Designing a minibinder for Peptidase A2A

The target, Peptidase A2A from an Anaerolineae bacterium (possibly one domain of it): MTERYPLVGLSLGMVLTEGRFFGPITVRDSVLLLDTGSSLTTIQTQLAIELGLDPHSATEYRAIRTFDGLVRLPVVRVPRVRVLGQQIENLAVACADFSPRLGLDGVLGLNFLQHFDLRINFREKFIELQ

The starting binder, 81 residues long: SIEEIYAILDFSEQLVHRLLSSPEPITEEQYRSAADILISLYNRLAAGDDDDDEEEYKLRRWTMAVVKTFLTMLTAAYENQ

Structure prediction before any mutation:
Amino acid sequence: MTERYPLVGLSLGMVLTEGRFFGPITVRDSVLLLDTGSSLTTIQTQLAIELGLDPHSATEYRAIRTFDGLVRLPVVRVPRVRVLGQQIENLAVACADFSPRLGLDGVLGLNFLQHFDLRINFREKFIELQ
Amino acid sequence: SIEEIYAILDFSEQLVHRLLSSPEPITEEQYRSAADILISLYNRLAAGDDDDDEEEYKLRRWTMAVVKTFLTMLTAAYENQ
Repeated sequence: MTERYPLVGLSLGMVLTEGRFFGPITVRDSVLLLDTGSSLTTIQTQLAIELGLDPHSATEYRAIRTFDGLVRLPVVRVPRVRVLGQQIENLAVACADFSPRLGLDGVLGLNFLQHFDLRINFREKFIELQ
Repeated sequence: SIEEIYAILDFSEQLVHRLLSSPEPITEEQYRSAADILISLYNRLAAGDDDDDEEEYKLRRWTMAVVKTFLTMLTAAYENQ
């Protein structure tokens, strides 16, 4: 039986979800924007540092298209990421310095979501991953 | 209680939505009142965890994070208008 999670942020034009990131040093819970338009999950650089990952010494980079053009972002490998009752090990996660005005820790992208059946029911206001 | 936590989650979202969707700028009094309410709800969530089962604990923790995010969004909107 797949767990149903309430839709959060919809009246503000967002679908917010909790992400749990398991780093080499510690575990952090986060507020993520669910975004099927993003190819790669991206988190605040400071969050990656707190997990014990080192984006400043990253050897992987990904070009990410934004409305402001193409941006190259460092990529870290997060040992485990859990979202909506599902998890991925060794997930590639880009690191960026999002505006603090957003109040978000990151964006959950297709490199996580594509492995699951994503169901969003706007009428009954729930979300599931199975 | 899980019902109380869901009520706090919904109330917090509607409070922020009301201020952010208004055509009028957020007044200092509106901002302070809403911020105080969100902080009070955060503290109320933090104080009520003694008898939580795993499901209730997870929802409480998530709701605390969301309330904090909503406060951050509200503050940014007020400061940037």

The site on the target includes a loop from Pro6 to Met14, strand residues Leu16 to Glu18, Arg20, Asp29 and Val31, and the stretch from Pro100 to Leu104. The binder meets it with its first and third helices. All structures and binding effects here are computed, not measured, and may be mistaken. Each trial substitutes binder residues in the working design, the best so far, and is compared with it.

How does a variant with glutamate 13 to histidine, histidine 17 to serine, alanine 65 to asparagine and phenylalanine 70 to tryptophan compare with the starting design?

Result: It is predicted to fall far short, with no reliable placement on the target. In the starting binder, Glu13 on the first helix hydrogen-bonds to the target's backbone at Gly9, Leu10 and Ser11, and His17 also bonds to Ser11. Disrupting this network is a plausible cause, though the substitutions cannot be separated.

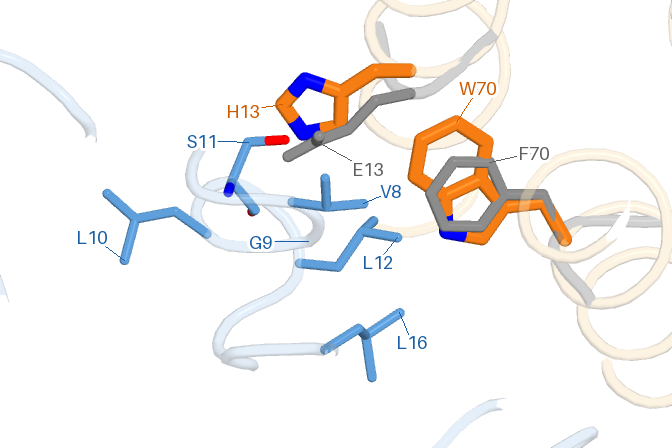
Glutamate 13 to histidine and phenylalanine 70 to tryptophan, overlaid on the earlier pose near target Val8 to Leu12, with old side chains gray, new ones orange and target residues blue. Only one of the repeated predictions is pictured each time, with dashes for its possible hydrogen bonds; some don't hold up in repeat predictions, and the text doesn't count them.

Does combining leucine 9 to glutamine, glutamate 13 to aspartate, valine 66 to isoleucine and phenylalanine 70 to tyrosine help or hurt?

Result: It hurts predicted binding badly. Asp13 bonds to target Ser11 but loses the backbone bonds, probably because it is too short. Polar Gln9 only grazes target Val8, where leucine rested. Ile66 reaches target Leu16 and Tyr70 bonds to the Gly9 backbone, without making up the loss.

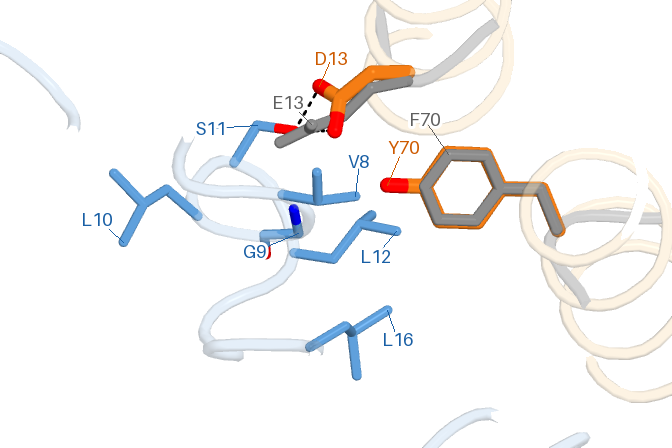
Glutamate 13 to aspartate and phenylalanine 70 to tyrosine, beside target Val8 to Leu12 and Leu16.

With glutamine 14 to glutamate, lysine 58 to arginine, tryptophan 62 to phenylalanine and valine 67 to isoleucine, is the binder stronger or weaker?

Result: Neither; predicted binding is comparable. On the third helix, the smaller Phe62 gives up target Leu16 and Val31, keeps Val8, Thr17 and Glu18, and picks up Pro6. Arg58 forms a new salt bridge with target Glu3, while Glu14 and Ile67 make no lasting contact. Gains and losses may cancel.

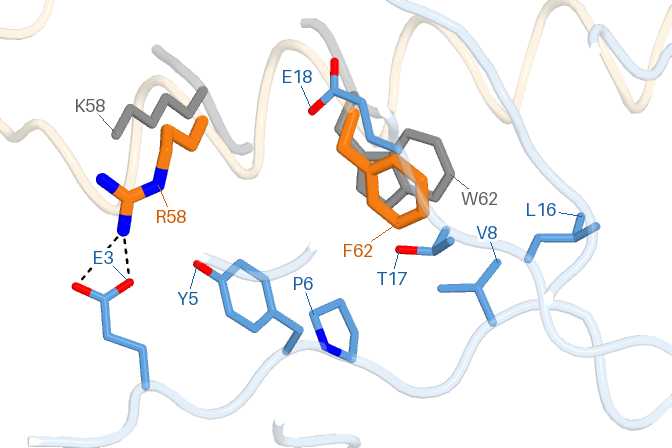
Tryptophan 62 to phenylalanine and lysine 58 to arginine, with target Glu3, Pro6, Val8 and Leu16 to Glu18.

Are isoleucine 37 to threonine and glutamate 55 to lysine likely to strengthen binding?

Result: Yes, they are predicted to, and both are carried into the working design. The contacts explain little: position 37, on the second helix, stays off the target, and Lys55 only brushes target Glu3. A positive charge may suit that acidic neighbor better than a negative one.

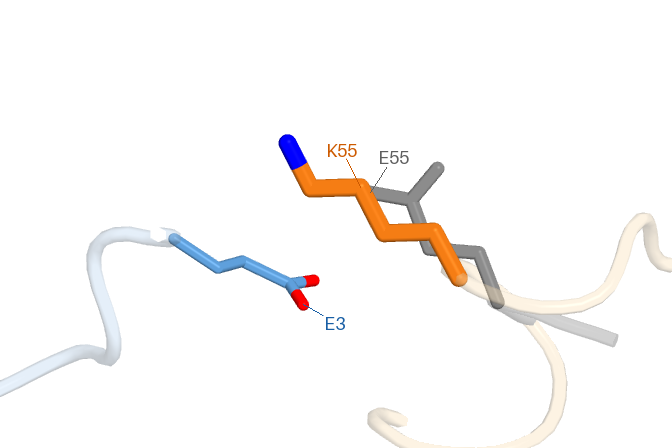
Glutamate 55 to lysine, near target Glu3.

Good or bad for binding: tryptophan 62 to phenylalanine with threonine 69 to lysine?

Result: Very bad, by prediction. Lys69 gains a salt bridge with target Asp105 but loses threonine's hydrogen bond to the Gly103 backbone, and binder Thr72 slips off Gly103. Phe62 again loses target Leu16 and Val31. Since phenylalanine was tolerated earlier, the long lysine may be the poorer fit.

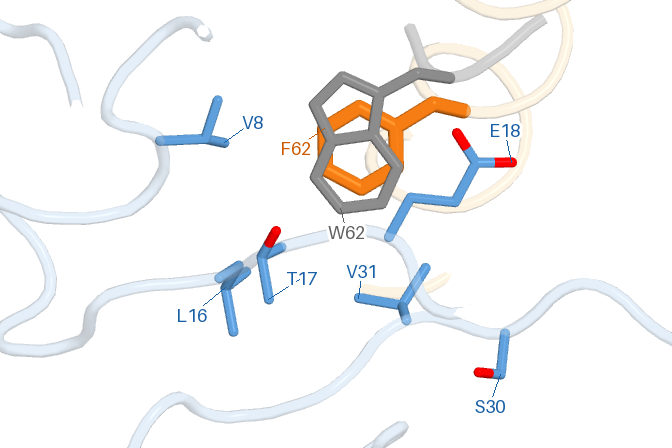
Tryptophan 62 to phenylalanine, among target Val8, Leu16 to Glu18 and Val31.

Does the variant with glutamate 13 to lysine and alanine 65 to methionine gain or lose affinity?

Result: It is predicted to lose a great deal, and no dependable pose emerges. Lysine cannot accept hydrogen bonds from the target loop's backbone as glutamate can. Methionine also adds bulk where alanine just grazed target Val31, so either could contribute.

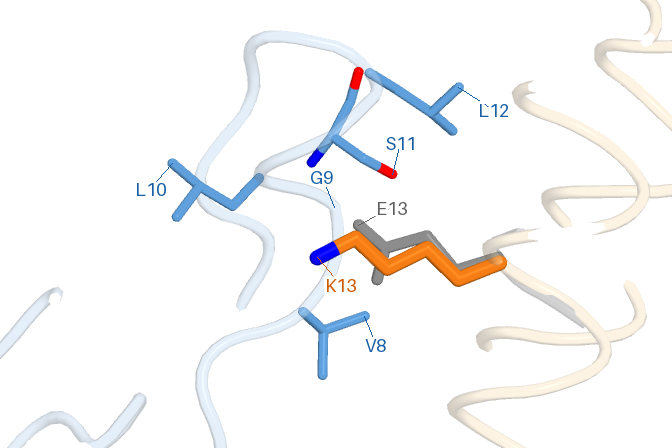
Glutamate 13 to lysine, overlaid on the earlier pose beside target Val8 to Leu12.

How does tryptophan 62 to phenylalanine with alanine 65 to glycine compare with the working design?

Result: It falls short in the prediction. Phe62 lacks tryptophan's contacts with target Leu16 and Val31, Gly65 remains marginal to Val31, and binder Arg61 loses a salt bridge to target Glu18. Both side chains shrink, apparently with nothing here to compensate.

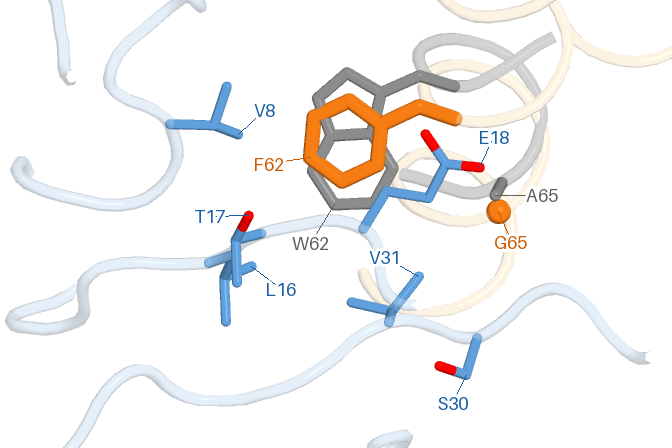
Tryptophan 62 to phenylalanine and alanine 65 to glycine, with target Val8, Leu16 to Glu18 and Val31.

Do histidine 17 to glutamate and arginine 61 to lysine help or hurt?

Result: They hurt predicted binding. Glu17 lies against target Ser11 and Leu12 but lacks histidine's backbone hydrogen bond. Lys61 keeps the positive charge yet loses the salt bridges to target Glu18 and Asp29, perhaps because arginine's longer, forked tip engages them more easily.

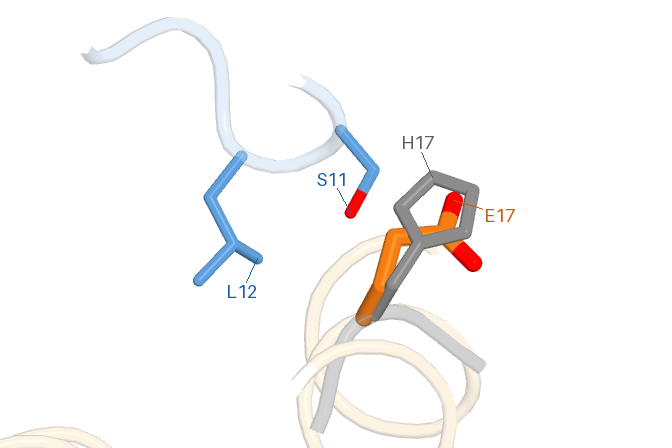
Histidine 17 to glutamate, beside target Ser11 and Leu12.

Would glutamate 13 to leucine and leucine 20 to asparagine make a stronger or weaker binder?

Result: Much weaker, as modelled, with no convincing bound position. Leu20 only skimmed target Leu12, so Glu13 looks the greater loss: a hydrocarbon side chain offers no hydrogen bonds to the target's Gly9 to Ser11 backbone.

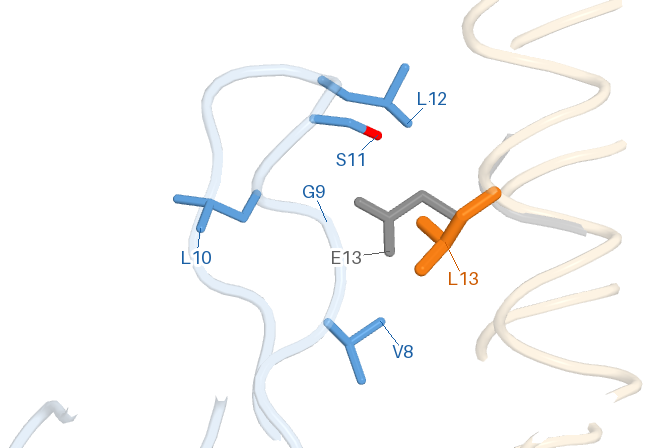
Glutamate 13 to leucine, overlaid on the earlier pose beside target Val8 to Leu12.

Are leucine 9 to phenylalanine and lysine 55 to leucine likely to strengthen binding?

Result: No, they are predicted to weaken it greatly. Phe9 keeps target Val8 and adds Pro6, but Leu55 loses the slight contact with target Glu3, and binder Arg61 parts from target Glu18. The lost charge or the bulkier ring may matter, though the contacts hardly explain so large a drop.

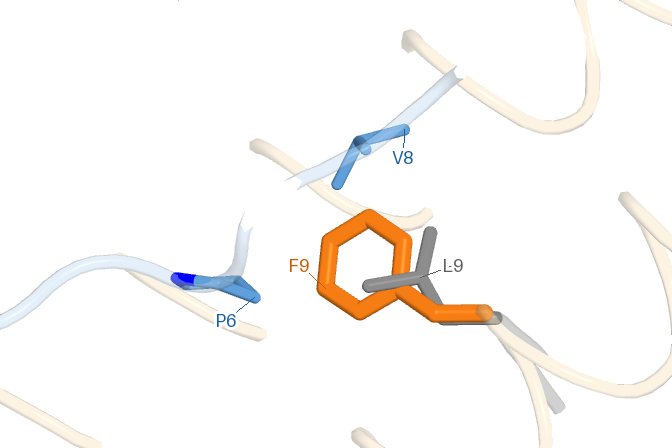
Leucine 9 to phenylalanine, beside target Pro6 and Val8.

Good or bad for binding: valine 16 to lysine with threonine 72 to valine?

Result: Very bad in the prediction, which finds no trustworthy pose. Val16 rested against target Leu12, a greasy partner that probably suits a charged lysine poorly. Valine is similar in shape to Thr72, which lay against target Arg101 and Gly103, so it seems the milder substitution.

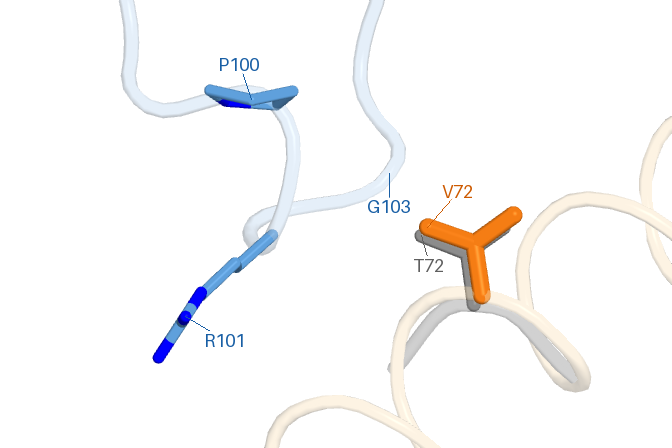
Threonine 72 to valine, overlaid on the earlier pose near target Pro100, Arg101 and Gly103.

Does the variant with threonine 69 to valine and phenylalanine 70 to tyrosine gain or lose affinity?

Result: Neither; predicted affinity is about unchanged. Val69 trades the hydrogen bond to target Gly103 for contact with Val31. Tyr70 stays on target Leu12 and adds a bond to the Gly9 backbone. Binder Gln14 gains a bond to target Ser11, while Arg61 loses its salt bridges. The lost interactions thus appear replaceable.

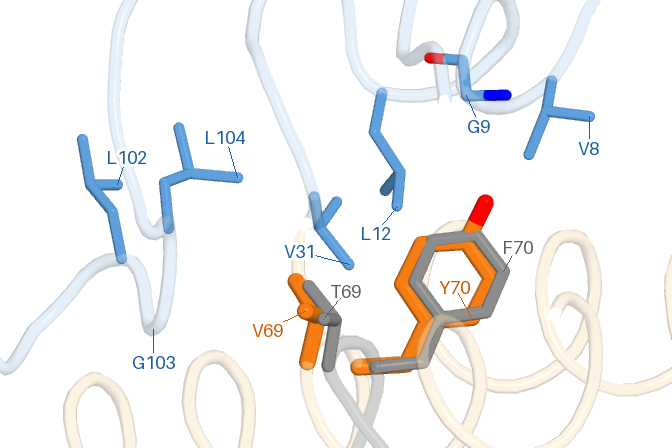
Threonine 69 to valine and phenylalanine 70 to tyrosine, with target Gly9, Leu12, Val31 and Gly103.

How does arginine 61 to histidine with alanine 76 to valine compare with the working design?

Result: It is predicted to fall short. The shorter, mostly neutral His61 no longer reaches target Glu18 or Asp29. Val76 adds target Pro100 to its Arg101 contact, but binder Thr69 loses hold of target Gly103. Unlike in the previous trial, the gains seem too small to cover such losses.

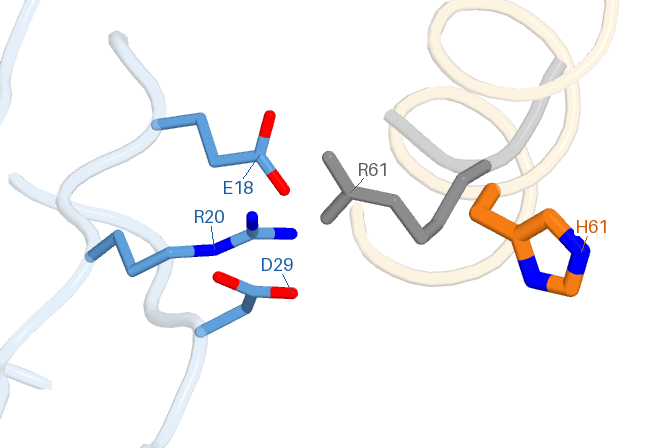
Arginine 61 to histidine, near target Glu18, Arg20 and Asp29.

Do lysine 58 to arginine, tryptophan 62 to phenylalanine, alanine 65 to glycine and phenylalanine 70 to tyrosine help or hurt?

Result: They help predicted binding, and all four join the working design. Where lysine made no lasting contact, Arg58 bridges target Glu18 and Asp29 and lies against Arg20 despite their like charge; binder Arg61 releases Glu18. Phe62 retains target Leu16 this time, Tyr70 touches both Leu12 and Leu16, and Gly65 stays marginal. Phe62 and Gly65 fared worse as a pair, so Arg58, Tyr70 or both presumably make the difference.

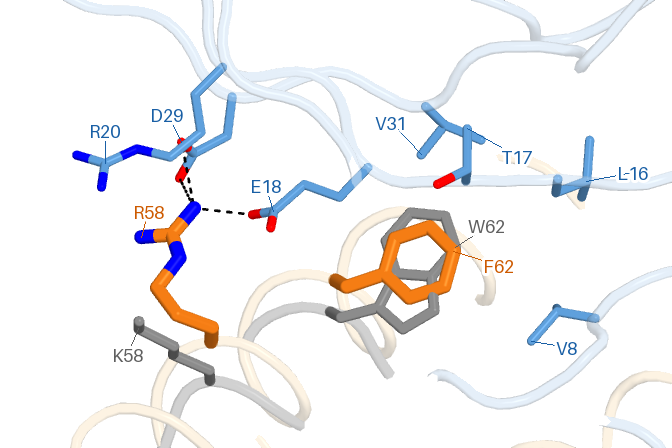
Tryptophan 62 to phenylalanine and lysine 58 to arginine, with target Val8, Leu16 to Glu18, Arg20 and Asp29.

Would glutamate 54 to leucine and phenylalanine 62 to isoleucine make a stronger or weaker binder?

Result: Far weaker, by prediction. Ile62 touches target Tyr5 and Glu18 but leaves Val8, Leu16 and Thr17, and binder Arg58 loses its bridge to Glu18. Glu54 only grazed target Arg20, so the missing ring is the likelier cause.

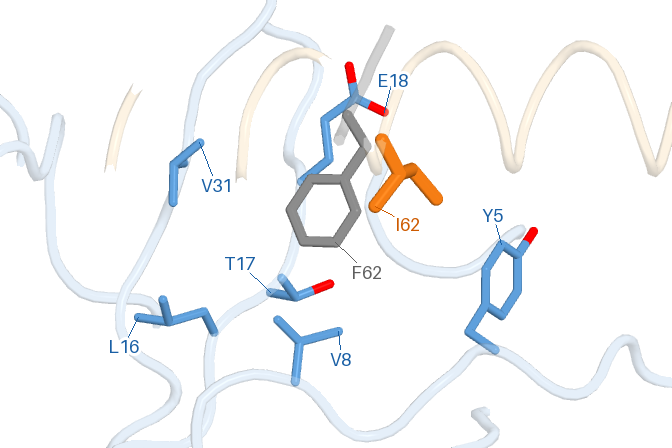
Phenylalanine 62 to isoleucine, among target Tyr5, Val8 and Leu16 to Glu18.

Are leucine 20 to phenylalanine and phenylalanine 62 to leucine likely to strengthen binding?

Result: No, predicted binding weakens sharply. Phe20 skims target Leu12 just as leucine did. Leu62 keeps target Thr17 and Glu18 but misses Val8 and Leu16, and binder Arg58 loses target Asp29. Hydrophobicity alone seems insufficient at position 62.

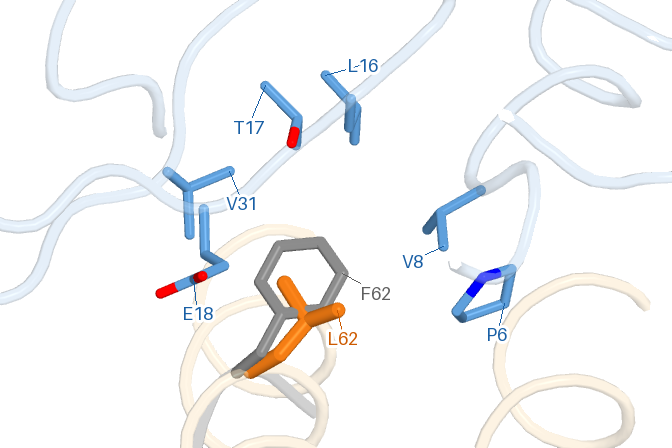
Phenylalanine 62 to leucine, among target Pro6, Val8 and Leu16 to Glu18.

Good or bad for binding: tyrosine 6 to arginine with phenylalanine 62 to valine?

Result: Very bad, as computed. Arg6 gives up tyrosine's contact with target Pro6, and little Val62 reaches only Glu18. Binder Arg58 also loses its bridge to target Glu18. Both substitutions strip a ring from the target's Pro6 and Val8 patch, and either may be costly.

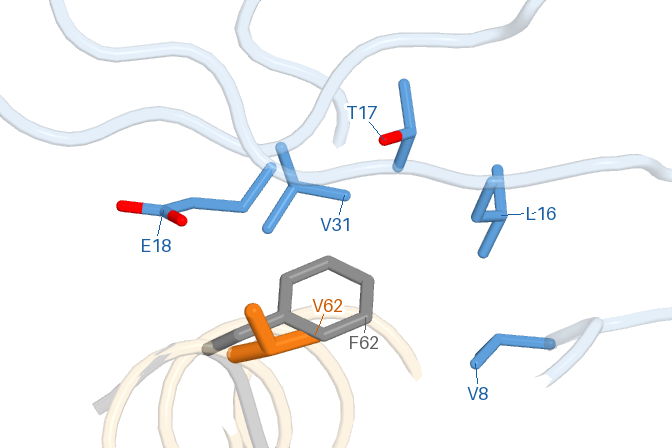
Phenylalanine 62 to valine, among target Val8 and Leu16 to Glu18.

Does the variant with glutamate 13 to tyrosine, valine 16 to isoleucine, phenylalanine 62 to isoleucine and valine 66 to tryptophan gain or lose affinity?

Result: It is predicted to lose heavily, with no credible pose. It removes both the Glu13 carboxylate and the Phe62 ring, while tryptophan may crowd target Val8, where Val66 sat. The milder Ile16, replacing a contact with target Leu12, cannot be judged separately.

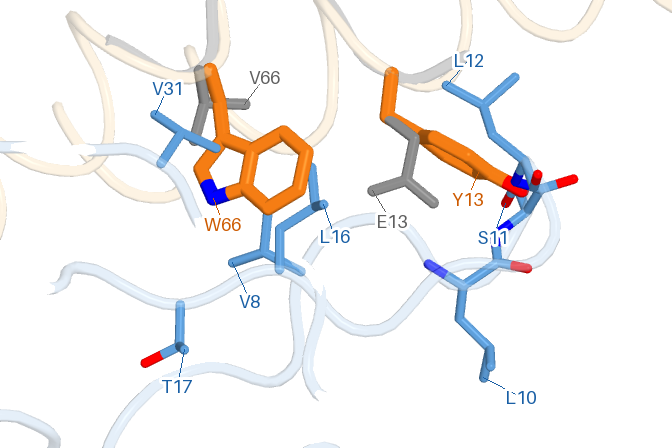
Glutamate 13 to tyrosine and valine 66 to tryptophan, overlaid on the earlier pose near target Val8, Leu10 to Leu12 and Leu16.

The best design overall, with a confidently modelled interface and better predicted binding than the start, carries Thr37, Lys55, Arg58, Phe62, Gly65 and Tyr70: SIEEIYAILDFSEQLVHRLLSSPEPITEEQYRSAADTLISLYNRLAAGDDDDDEKEYRLRRFTMGVVKTYLTMLTAAYENQ

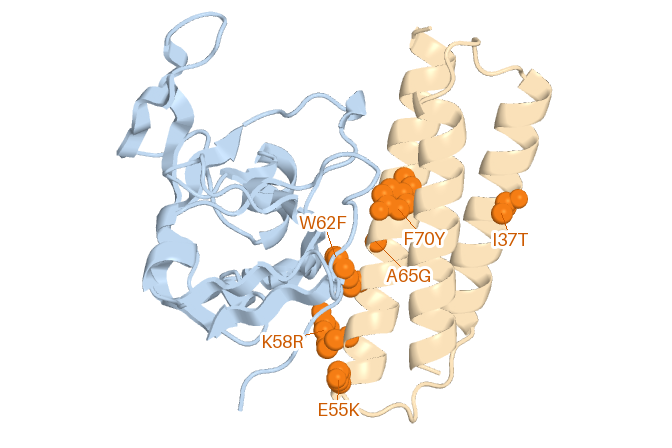
The final complex, with the target pale blue, the binder pale orange and side chains that differ from the start as orange spheres.

What does this target want from a binder? The predictions favor glutamate at binder position 13, bonding to the target's Gly9 to Ser11 backbone, and an aromatic ring at 62, spanning target Val8 and Leu16 to Glu18. Every variant that replaced Glu13 or put an aliphatic residue at 62 fared far worse, though always alongside other substitutions.

Around these, the predictions favor keeping binder Tyr6, Leu9 and Val66 against target Pro6 and Val8, with Val16, His17 and an aromatic residue at 70 against target Leu12. They also favor positive charge along the third helix, with Lys55 near target Glu3, Arg58 facing target Glu18 and Asp29, and Arg61 retained. Compact threonine or valine suits position 69. Lysine at 13, 16 or 69 appears only in much poorer variants and is best avoided, and a new contact alone is no assurance of better predicted binding.